Antibody mutations against an RNA-binding S4 domain protein

The target is an RNA-binding S4 domain-containing protein from Eubacteriales, possibly a single domain of it. The binder is an antibody Fv, with heavy (HC) and light (LC) chains each numbered sequentially.

Target sequence: MSEAVFIGTDFIRLDAFLKLCGAATTGGEAKLAVGGGLVLVNGEVCTARGRKLRENDEITYENAVYTVRKWIK

Starting binder: VH: EVQLVESGGGLVQPGGSLRLSCAASGFILGIVTIHWVRQAPGKGLEWVASIRASLGSTYYADSVKGRFTISADTSKNTAYLQMNSLRAEDTAVYYCARLVVAALDYWGQGTLVTVSS VL: DIQMTQSPSSLSASVGDRVTITCRASQRVYDYHRLAWYQQKPGKAPKLLIYSASRLQSGVPSRFSGSRSGTDFTLTISSLQPEDFATYYCQQMNKDGGATFGQGTKVEIK

Modelled complex:
């Protein structure tokens, strides 16, 4: 099961998302992970830190899969 | 290019110790989980231990807990497996591999540890 | 601890045959996103073929595929090639950072 991560906006940058969900502990770690090709978006390697993630996008990093969800209400 | 190179294997007597090294290149080891997996001659794959230095997390298989210690030196981009109180059943090829996509996407070539009197 | 049971333990098949290998988890409570298949040739390290139960690793031929039905996970080789002689392992990555491998399936070409 993927881990749901809720956002309050229409999208979130990939690097910000990794910090939000705790997958990366610092912005520097997120930058290195994305730039190093360690992060998948919807099954494909993504090296763009500013990739806009929207509801239902799947992010894989390390031993976890995350799904972007939006708050209801 | 991603590479992992194991070293430090050899012949050792029961009760002895060895330290294995896993030198990484092409990626930053300290932000990735590194696993040790072993394979006894003619047998299947057995997970041994893992470390993610950026989180300070280490994990061990029950069969090695208390005897083996996994560590990393991020300045050398290298992980280590300290093996103490070795037993004949620890005889195996030891691989290091990195965790990406919730799977082990790159493996080293392995280093042989033989525990025999 | 989760056990992964592969079947068969070995098989012989001809070039061009469809080959199916099954891996069953001992417990239903696990994340299929952490299930992988590996190929290992004699004297070599394992090579990742399939991750997340059904996703093909880059550079792996499209004749390899993975699927899931309940607690059963299947690796299929749609048209066996001579270079597919190898032992195949399923593996689940545990939530706590450990891993469990199946016991392996040796594929021999007739």
């Amino acid at each position: 099961m993927s881990e749901a991560v809720f956002i309050g906006t229409d999208f979130i940058r990939l690097d910000a998302f990794l910090k939000l969900c705790g997958a990366a502990t610092t912005g520097g770690e997120a930058k290195l992970a994305v730039g190093g090709g360690l992060v998948l978006v919807n099954g494909e390697v993504c090296t763009a830190r500013g990739r806009k993630l929207r509801e239902n996008d799947e992010i894989t990093y390390e031993n976890a899969v995350y799904t972007v969800r939006k708050w209801i209400k | 290019e991603v590479q992992l190179v194991e070293s430090g294997g050899g012949l050792v007597q029961p009760g002895g110790s060895l330290r294995l090294s896993c030198a990484a290149s092409g990626f930053i080891l300290g932000i990735v989980t590194i696993h040790w997996v072993r394979q006894a001659p003619g047998k299947g794959l057995e997970w041994v231990a893992s470390i993610r230095a950026s989180l300070g997390s280490t994990y061990y298989a029950d069969s090695v807990k208390g005897r083996f210690t996994i560590s990393a030196d991020t300045s050398k981009n290298t992980a280590y497996l300290q093996m103490n109180s070795l037993r004949a059943e620890d005889t195996a090829v030891y691989y290091c591999a990195r965790l990406v996509v919730a799977a082990l996407d790159y493996w080293g070539q392995g280093t042989l540890v033989t525990v025999s009197s | 601890d989760i056990q992964m049971t592969q079947s068969p333990s070995s098989l012989s098949a001809s070039v061009g045959d469809r080959v199916t290998i099954t891996c069953r988890a001992s417990q239903r409570v696990y994340d299929y996103h952490r299930l992988a298949w590996y190929q290992q040739k004699p004297g070599k390290a394992p090579k990742l073929l399939i991750y997340s139960a059904s996703r093909l690793q880059s550079g792996v031929p499209s004749r390899f595929s993975g699927s899931r039905s309940g607690t059963d996970f299947t690796l299929t080789i749609s048209s066996l090639q001579p270079e597919d002689f190898a032992t195949y392992y399923c593996q689940q990555m545990n939530k706590d950072g450990g891993a469990t491998f199946g016991q392996g399936t040796k594929v021999e070409i007739k």

The target site includes helix residues Glu29, Leu32 and Ala33, strand residues Thr60, Tyr61, Ala64 and Val65, and loop residues such as Met1, Gly22 to Thr25, Leu38, Leu40, Gly43, Glu62 and Asn63. All structures here, and all verdicts on whether binding rises, falls or holds, come from computation rather than measurement.

Each design is compared with the parent sequence, the best one so far. The first parent is the starting binder, which cannot be placed reliably on the target.

Design 1. In which direction does affinity move with HC S54T? Prediction: Downward. Threonine keeps the hydroxyl of this CDR-H2 serine and adds a methyl branch. Neither version has a dependable pose, so contacts cannot explain the loss, and serine stays.

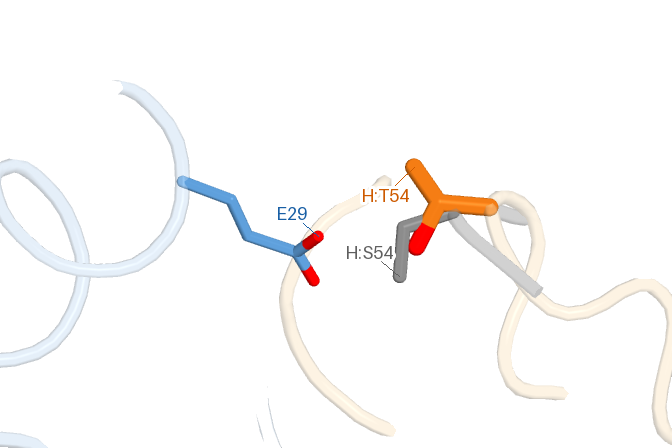
HC S54T beside target Glu29, with the old side chain gray, the new one orange and target residues blue. The close-ups each come from a single predicted structure, whose polar contacts are dashed; the discussion ignores those that don't recur across predictions.

Design 2. Is the binder improved by HC A102D? Prediction: It appears not; binding worsens. A small nonpolar side chain in CDR-H3 becomes an acid, which is costly to bury. With the placement still uncertain, that is only a possible cause. Alanine is retained.

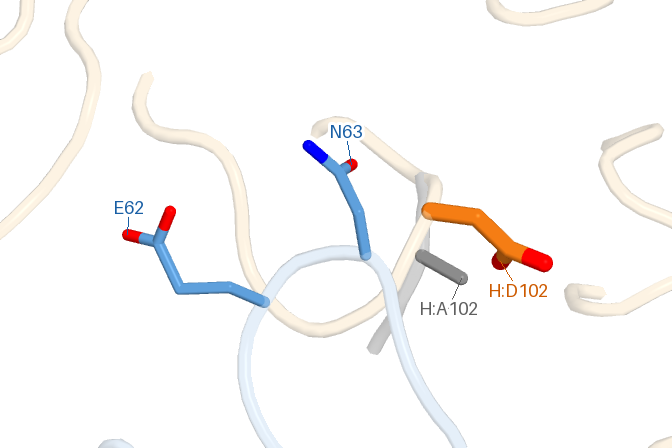
HC A102D with target Glu62 and Asn63.

Design 3. What is LC R34H likely to do to binding? Prediction: Likely diminish it. Histidine is shorter than this CDR-L1 arginine and mostly uncharged, but no trustworthy pose shows whether reach or charge matters. The parent sequence stands.

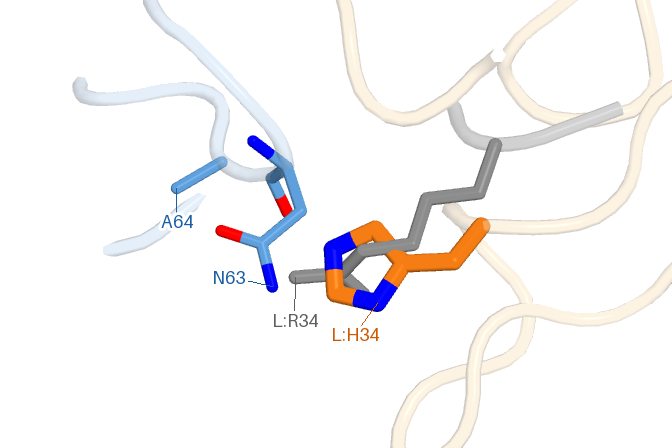
LC R34H with target Asn63 and Ala64.

Design 4. Does HC R52L/LC D31Q leave affinity intact? Prediction: No, affinity drops. CDR-H2 loses a positive charge and CDR-L1 a negative one. The complex remains ill-defined and the two effects cannot be separated, so neither mutation is kept.

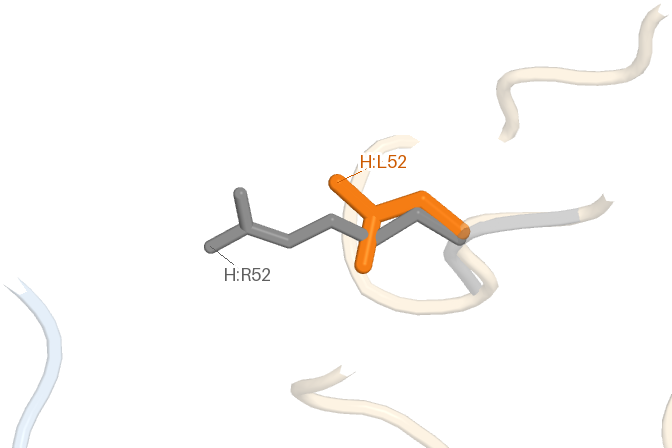
HC R52L, with the old binder overlaid on the new pose and no target residue near enough to draw.

Design 5. Which way does affinity go with LC M93T? Prediction: Downward. A flexible, nonpolar methionine in CDR-L3 gives way to a short, polar, branched residue. There are no reliable contacts to account for the decline, and methionine remains.

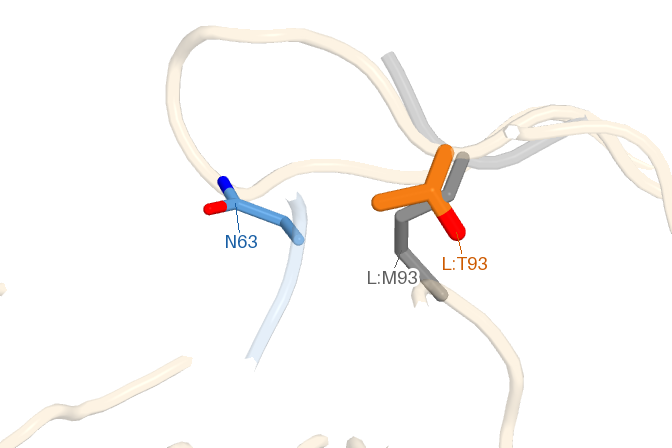
LC M93T with target Asn63.

Design 6. Does HC V32E make this a better binder? Prediction: It appears not; binding weakens. The mutation replaces a compact hydrophobic residue in CDR-H1 with a longer, charged one. The binder still has no settled position, leaving the cause open. Valine is kept.

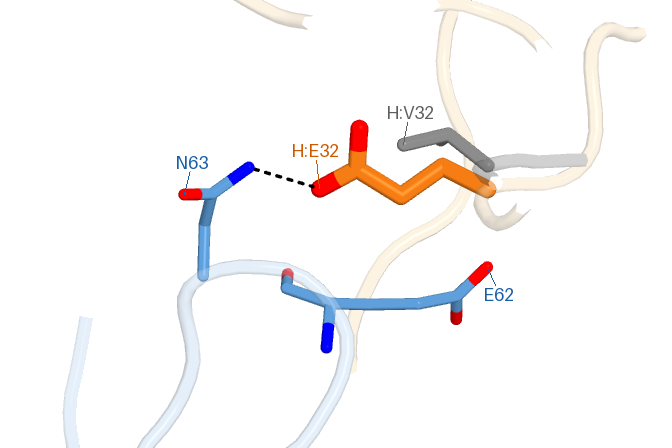
HC V32E with target Glu62 and Asn63, the old binder overlaid on the new pose.

Design 7. What is the likely effect of LC H33K on binding? Prediction: It likely diminishes. Lysine exchanges a ring in CDR-L1 for a flexible, positively charged chain. Neither model is firm enough to explain the result, and the parent sequence is unchanged.

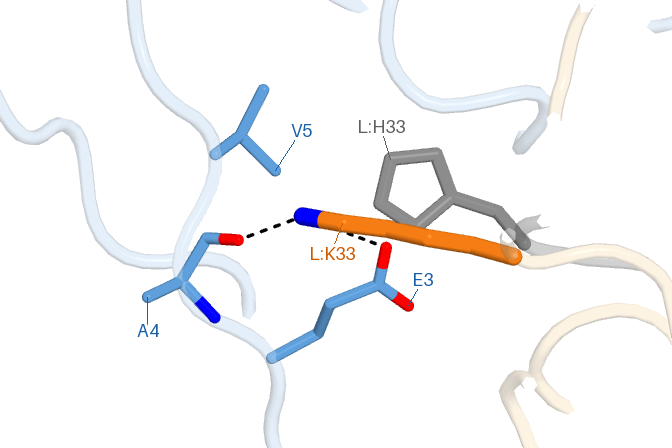
LC H33K with target Glu3, Ala4 and Val5, the old binder overlaid on the new pose.

Design 8. Is affinity preserved with HC L55K? Prediction: It actually increases. The binder now takes up a defined pose, in which this CDR-H2 lysine rests against target Thr25. Lysine can pack through its hydrocarbon stem while offering an amino group to water or polar atoms, which may suit this loop better than leucine does. This becomes the parent sequence.

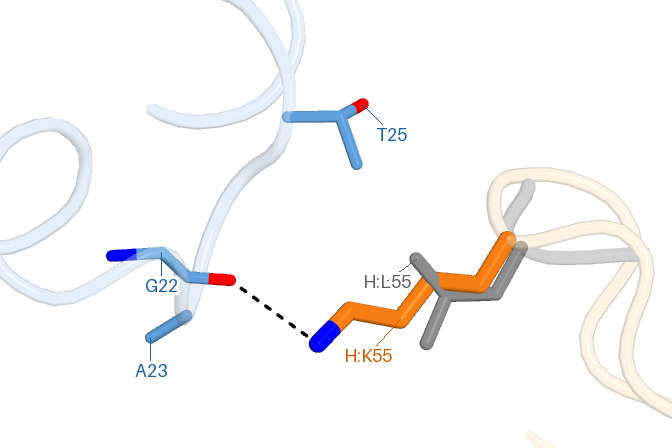
HC L55K with target Gly22, Ala23 and Thr25.

Design 9. In which direction does LC G97N move affinity? Prediction: Upward. The glycine in CDR-L3 makes no consistent contact, whereas asparagine hydrogen-bonds to target Asn63. Amide side chains both donate and accept hydrogen bonds, so this pairing plausibly explains the gain. The mutation is carried forward.

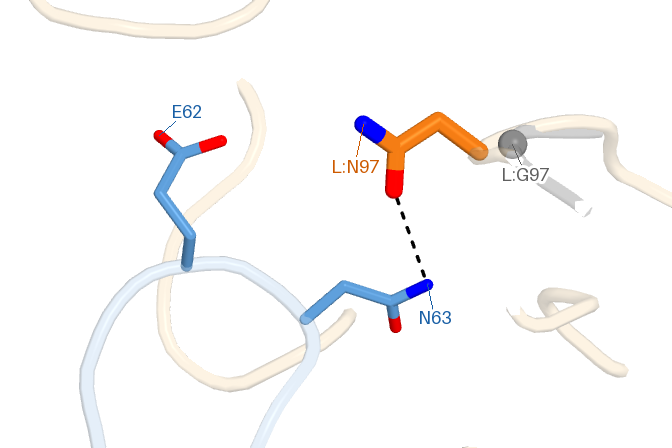
LC G97N with target Glu62 and Asn63.

Design 10. Is the binder improved by HC V32W/LC H33I? Prediction: It appears not; binding worsens greatly. In the parent, HC Val32 lies against target Leu38, and LC His33 against target Val65. With both replaced, the defined pose is lost. Tryptophan may be too bulky, or histidine's polar ring may be missed; the pair cannot tell us which. Both mutations are discarded.

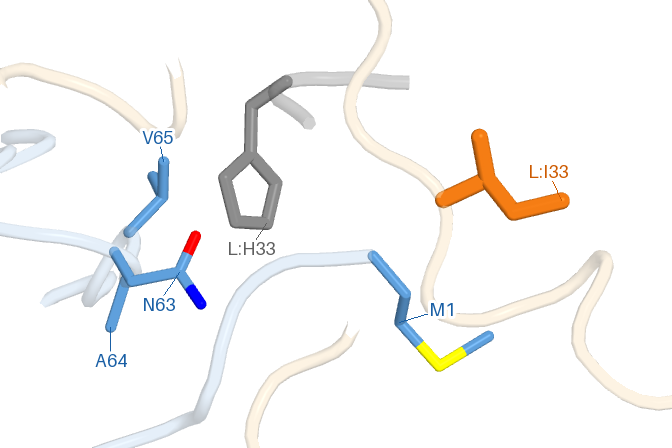
LC H33I with target Met1, Asn63, Ala64 and Val65, the variant overlaid on the earlier design's pose.

Design 11. What is HC V32F alone likely to do to binding? Prediction: Likely diminish it sharply. Valine's contact with target Leu38 gives way to an uncertain pose, so enlarging this one residue is enough to do the damage. Glutamate, tryptophan and phenylalanine are all larger than valine, which suggests limited room here. Valine stays.

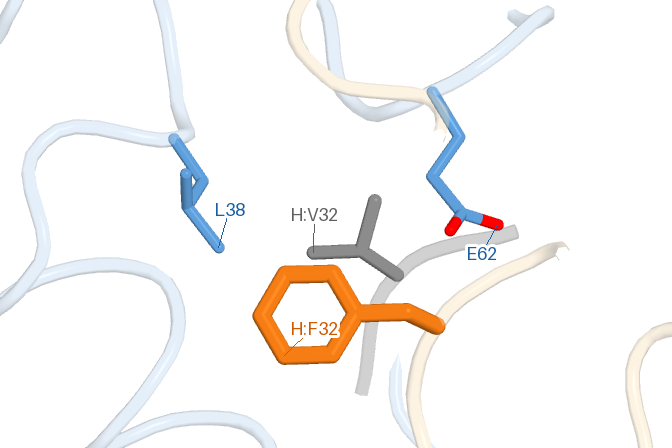
HC V32F with target Leu38 and Glu62.

Design 12. Does HC I31F leave affinity intact? Prediction: No, affinity drops steeply. This CDR-H1 isoleucine nestles among target Glu29, Leu32, Ala33 and Leu38, while its backbone hydrogen-bonds to Tyr61. With phenylalanine, the binder can no longer be placed with confidence. A flat ring probably fits this patch poorly despite being hydrophobic, and the mutation is dropped.

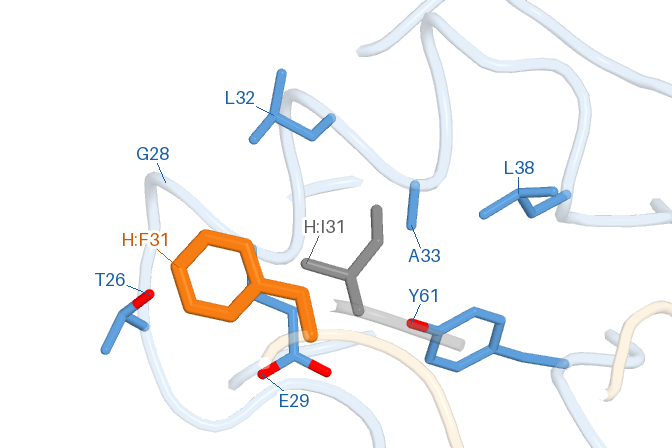
HC I31F with target Thr26, Gly28, Glu29, Leu32, Ala33, Leu38 and Tyr61.

Design 13. Where does affinity go with HC I31D/LC H33S? Prediction: Far downward. The mutations remove the isoleucine from that same patch and the histidine from target Val65, and no stable pose survives. Aspartate would put an acid among nonpolar residues and near target Glu29, while serine offers little packing surface. Either could be responsible, and neither is adopted.

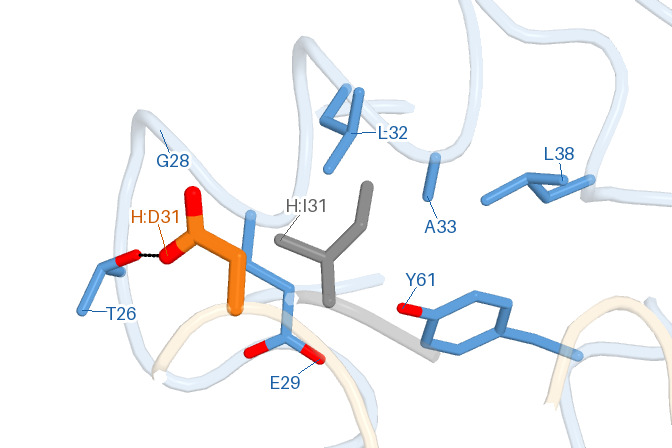
HC I31D with target Thr26, Gly28, Glu29, Leu32, Ala33, Leu38 and Tyr61.

Design 14. Is this binder improved by HC V100F? Prediction: It appears so, by a wide margin. The CDR-H3 valine only grazes target Leu38 and Glu62, whereas phenylalanine packs properly against Leu38. The ring seems to cover hydrophobic surface that valine cannot reach. Elsewhere, LC Arg55 settles against target Gly43 and hydrogen-bonds to its backbone, while HC Leu99 loses touch with target Asn63. This is the new parent sequence.

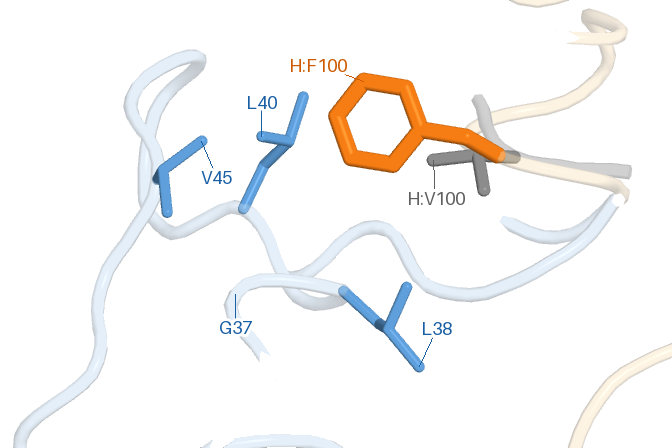
HC V100F with target Gly37, Leu38, Leu40 and Val45.

Design 15. What is HC V101A/LC S52G likely to do to binding? Prediction: Likely enhance it. HC Val101 in CDR-H3 leans on target Leu40 and Thr60; alanine gives up that packing but forms a backbone-to-backbone hydrogen bond with Glu62. HC Leu99 also regains target Asn63, so a smaller residue may let the loop sit closer. LC position 52, in CDR-L2, has no lasting contact before or after, but could act indirectly. Both mutations go forward, their separate contributions unknown.

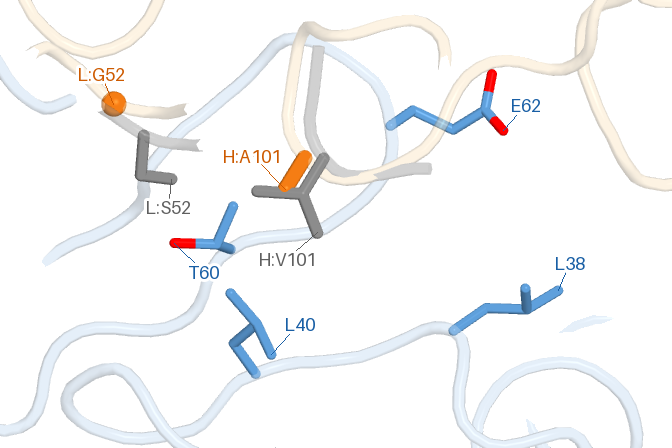
HC V101A/LC S52G with target Leu38, Leu40, Thr60 and Glu62.

Design 16. Does affinity hold with HC T33S? Prediction: Yes, it is about the same. Like the threonine in CDR-H1, serine hydrogen-bonds to target Glu62 through both backbone and side chain, suggesting that the hydroxyl matters more than the methyl. The backbone bond between HC Ala101 and target Glu62 disappears without evident cost. With no gain, threonine is retained.

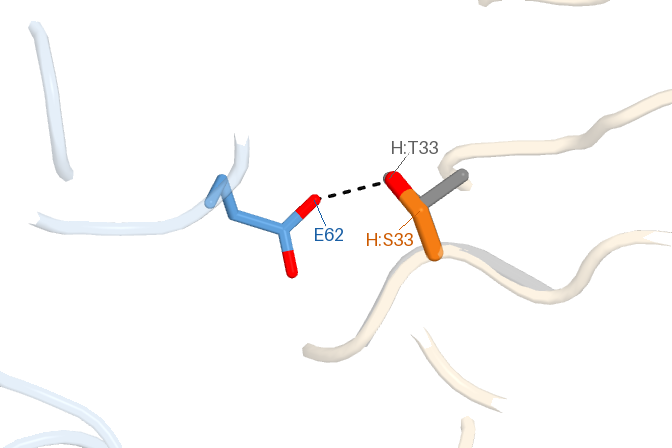
HC T33S with target Glu62.

Design 17. In which direction does affinity move with HC S54D? Prediction: Steeply downward. This CDR-H2 serine hydrogen-bonds to target Glu29, whereas aspartate brings a like charge close to it and probably repels it. HC Ile31 loses its contacts with target Glu29 and Tyr61, and HC Arg52 its bond to the backbone of target Ala23, which HC Lys55 picks up. Since threonine also fares worse here, the position may need a residue both uncharged and very small. Serine stays.

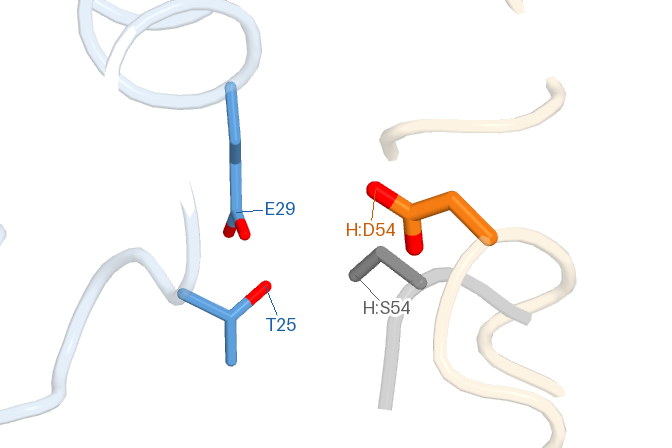
HC S54D with target Thr25 and Glu29.

The best overall is design 15, carrying HC L55K/V100F/V101A and LC S52G/G97N. It is predicted to bind far better than the starting binder, with a confidently modelled interface.

Its sequence: VH: EVQLVESGGGLVQPGGSLRLSCAASGFILGIVTIHWVRQAPGKGLEWVASIRASKGSTYYADSVKGRFTISADTSKNTAYLQMNSLRAEDTAVYYCARLFAAALDYWGQGTLVTVSS VL: DIQMTQSPSSLSASVGDRVTITCRASQRVYDYHRLAWYQQKPGKAPKLLIYGASRLQSGVPSRFSGSRSGTDFTLTISSLQPEDFATYYCQQMNKDNGATFGQGTKVEIK

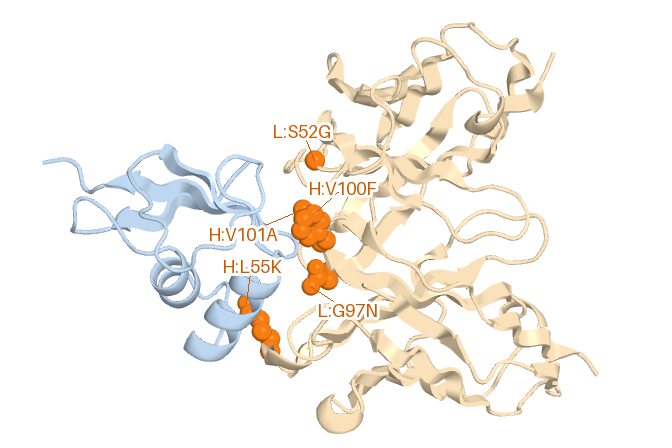
The whole final complex, with the target pale blue, the binder pale orange and side chains that differ from the start as orange spheres.

What does this target want from a binder? At its acidic residues, the predictions favor positive charge and small hydroxyls. HC Arg52 forms salt bridges with target Glu29 and Glu62, HC Ser54 bonds to Glu29, and threonine or serine at HC position 33 bonds to Glu62. Nearby, HC Lys55 packs against target Thr25 and reaches the Gly22 backbone.

On the nonpolar surfaces, the predictions favor matching size to the space available. An aromatic ring at HC position 100 covers target Leu38 and Leu40, while HC Ile28 and Ile31 meet target Leu32 with aliphatic side chains. HC position 32 does best with compact valine.

The target's Glu62 and Asn63 loop draws many hydrogen bonds. Alanines at HC positions 101 and 102 pair with the Glu62 backbone. Target Asn63 is held by LC Asn97, His33 and Arg34, along with the backbones of LC Asn94 and Lys95, so polar side chains are favored at LC positions 33, 34 and 97.

The predictions argue most strongly against aromatic bulk at HC positions 31 and 32, and against an acid at HC position 54, next to target Glu29.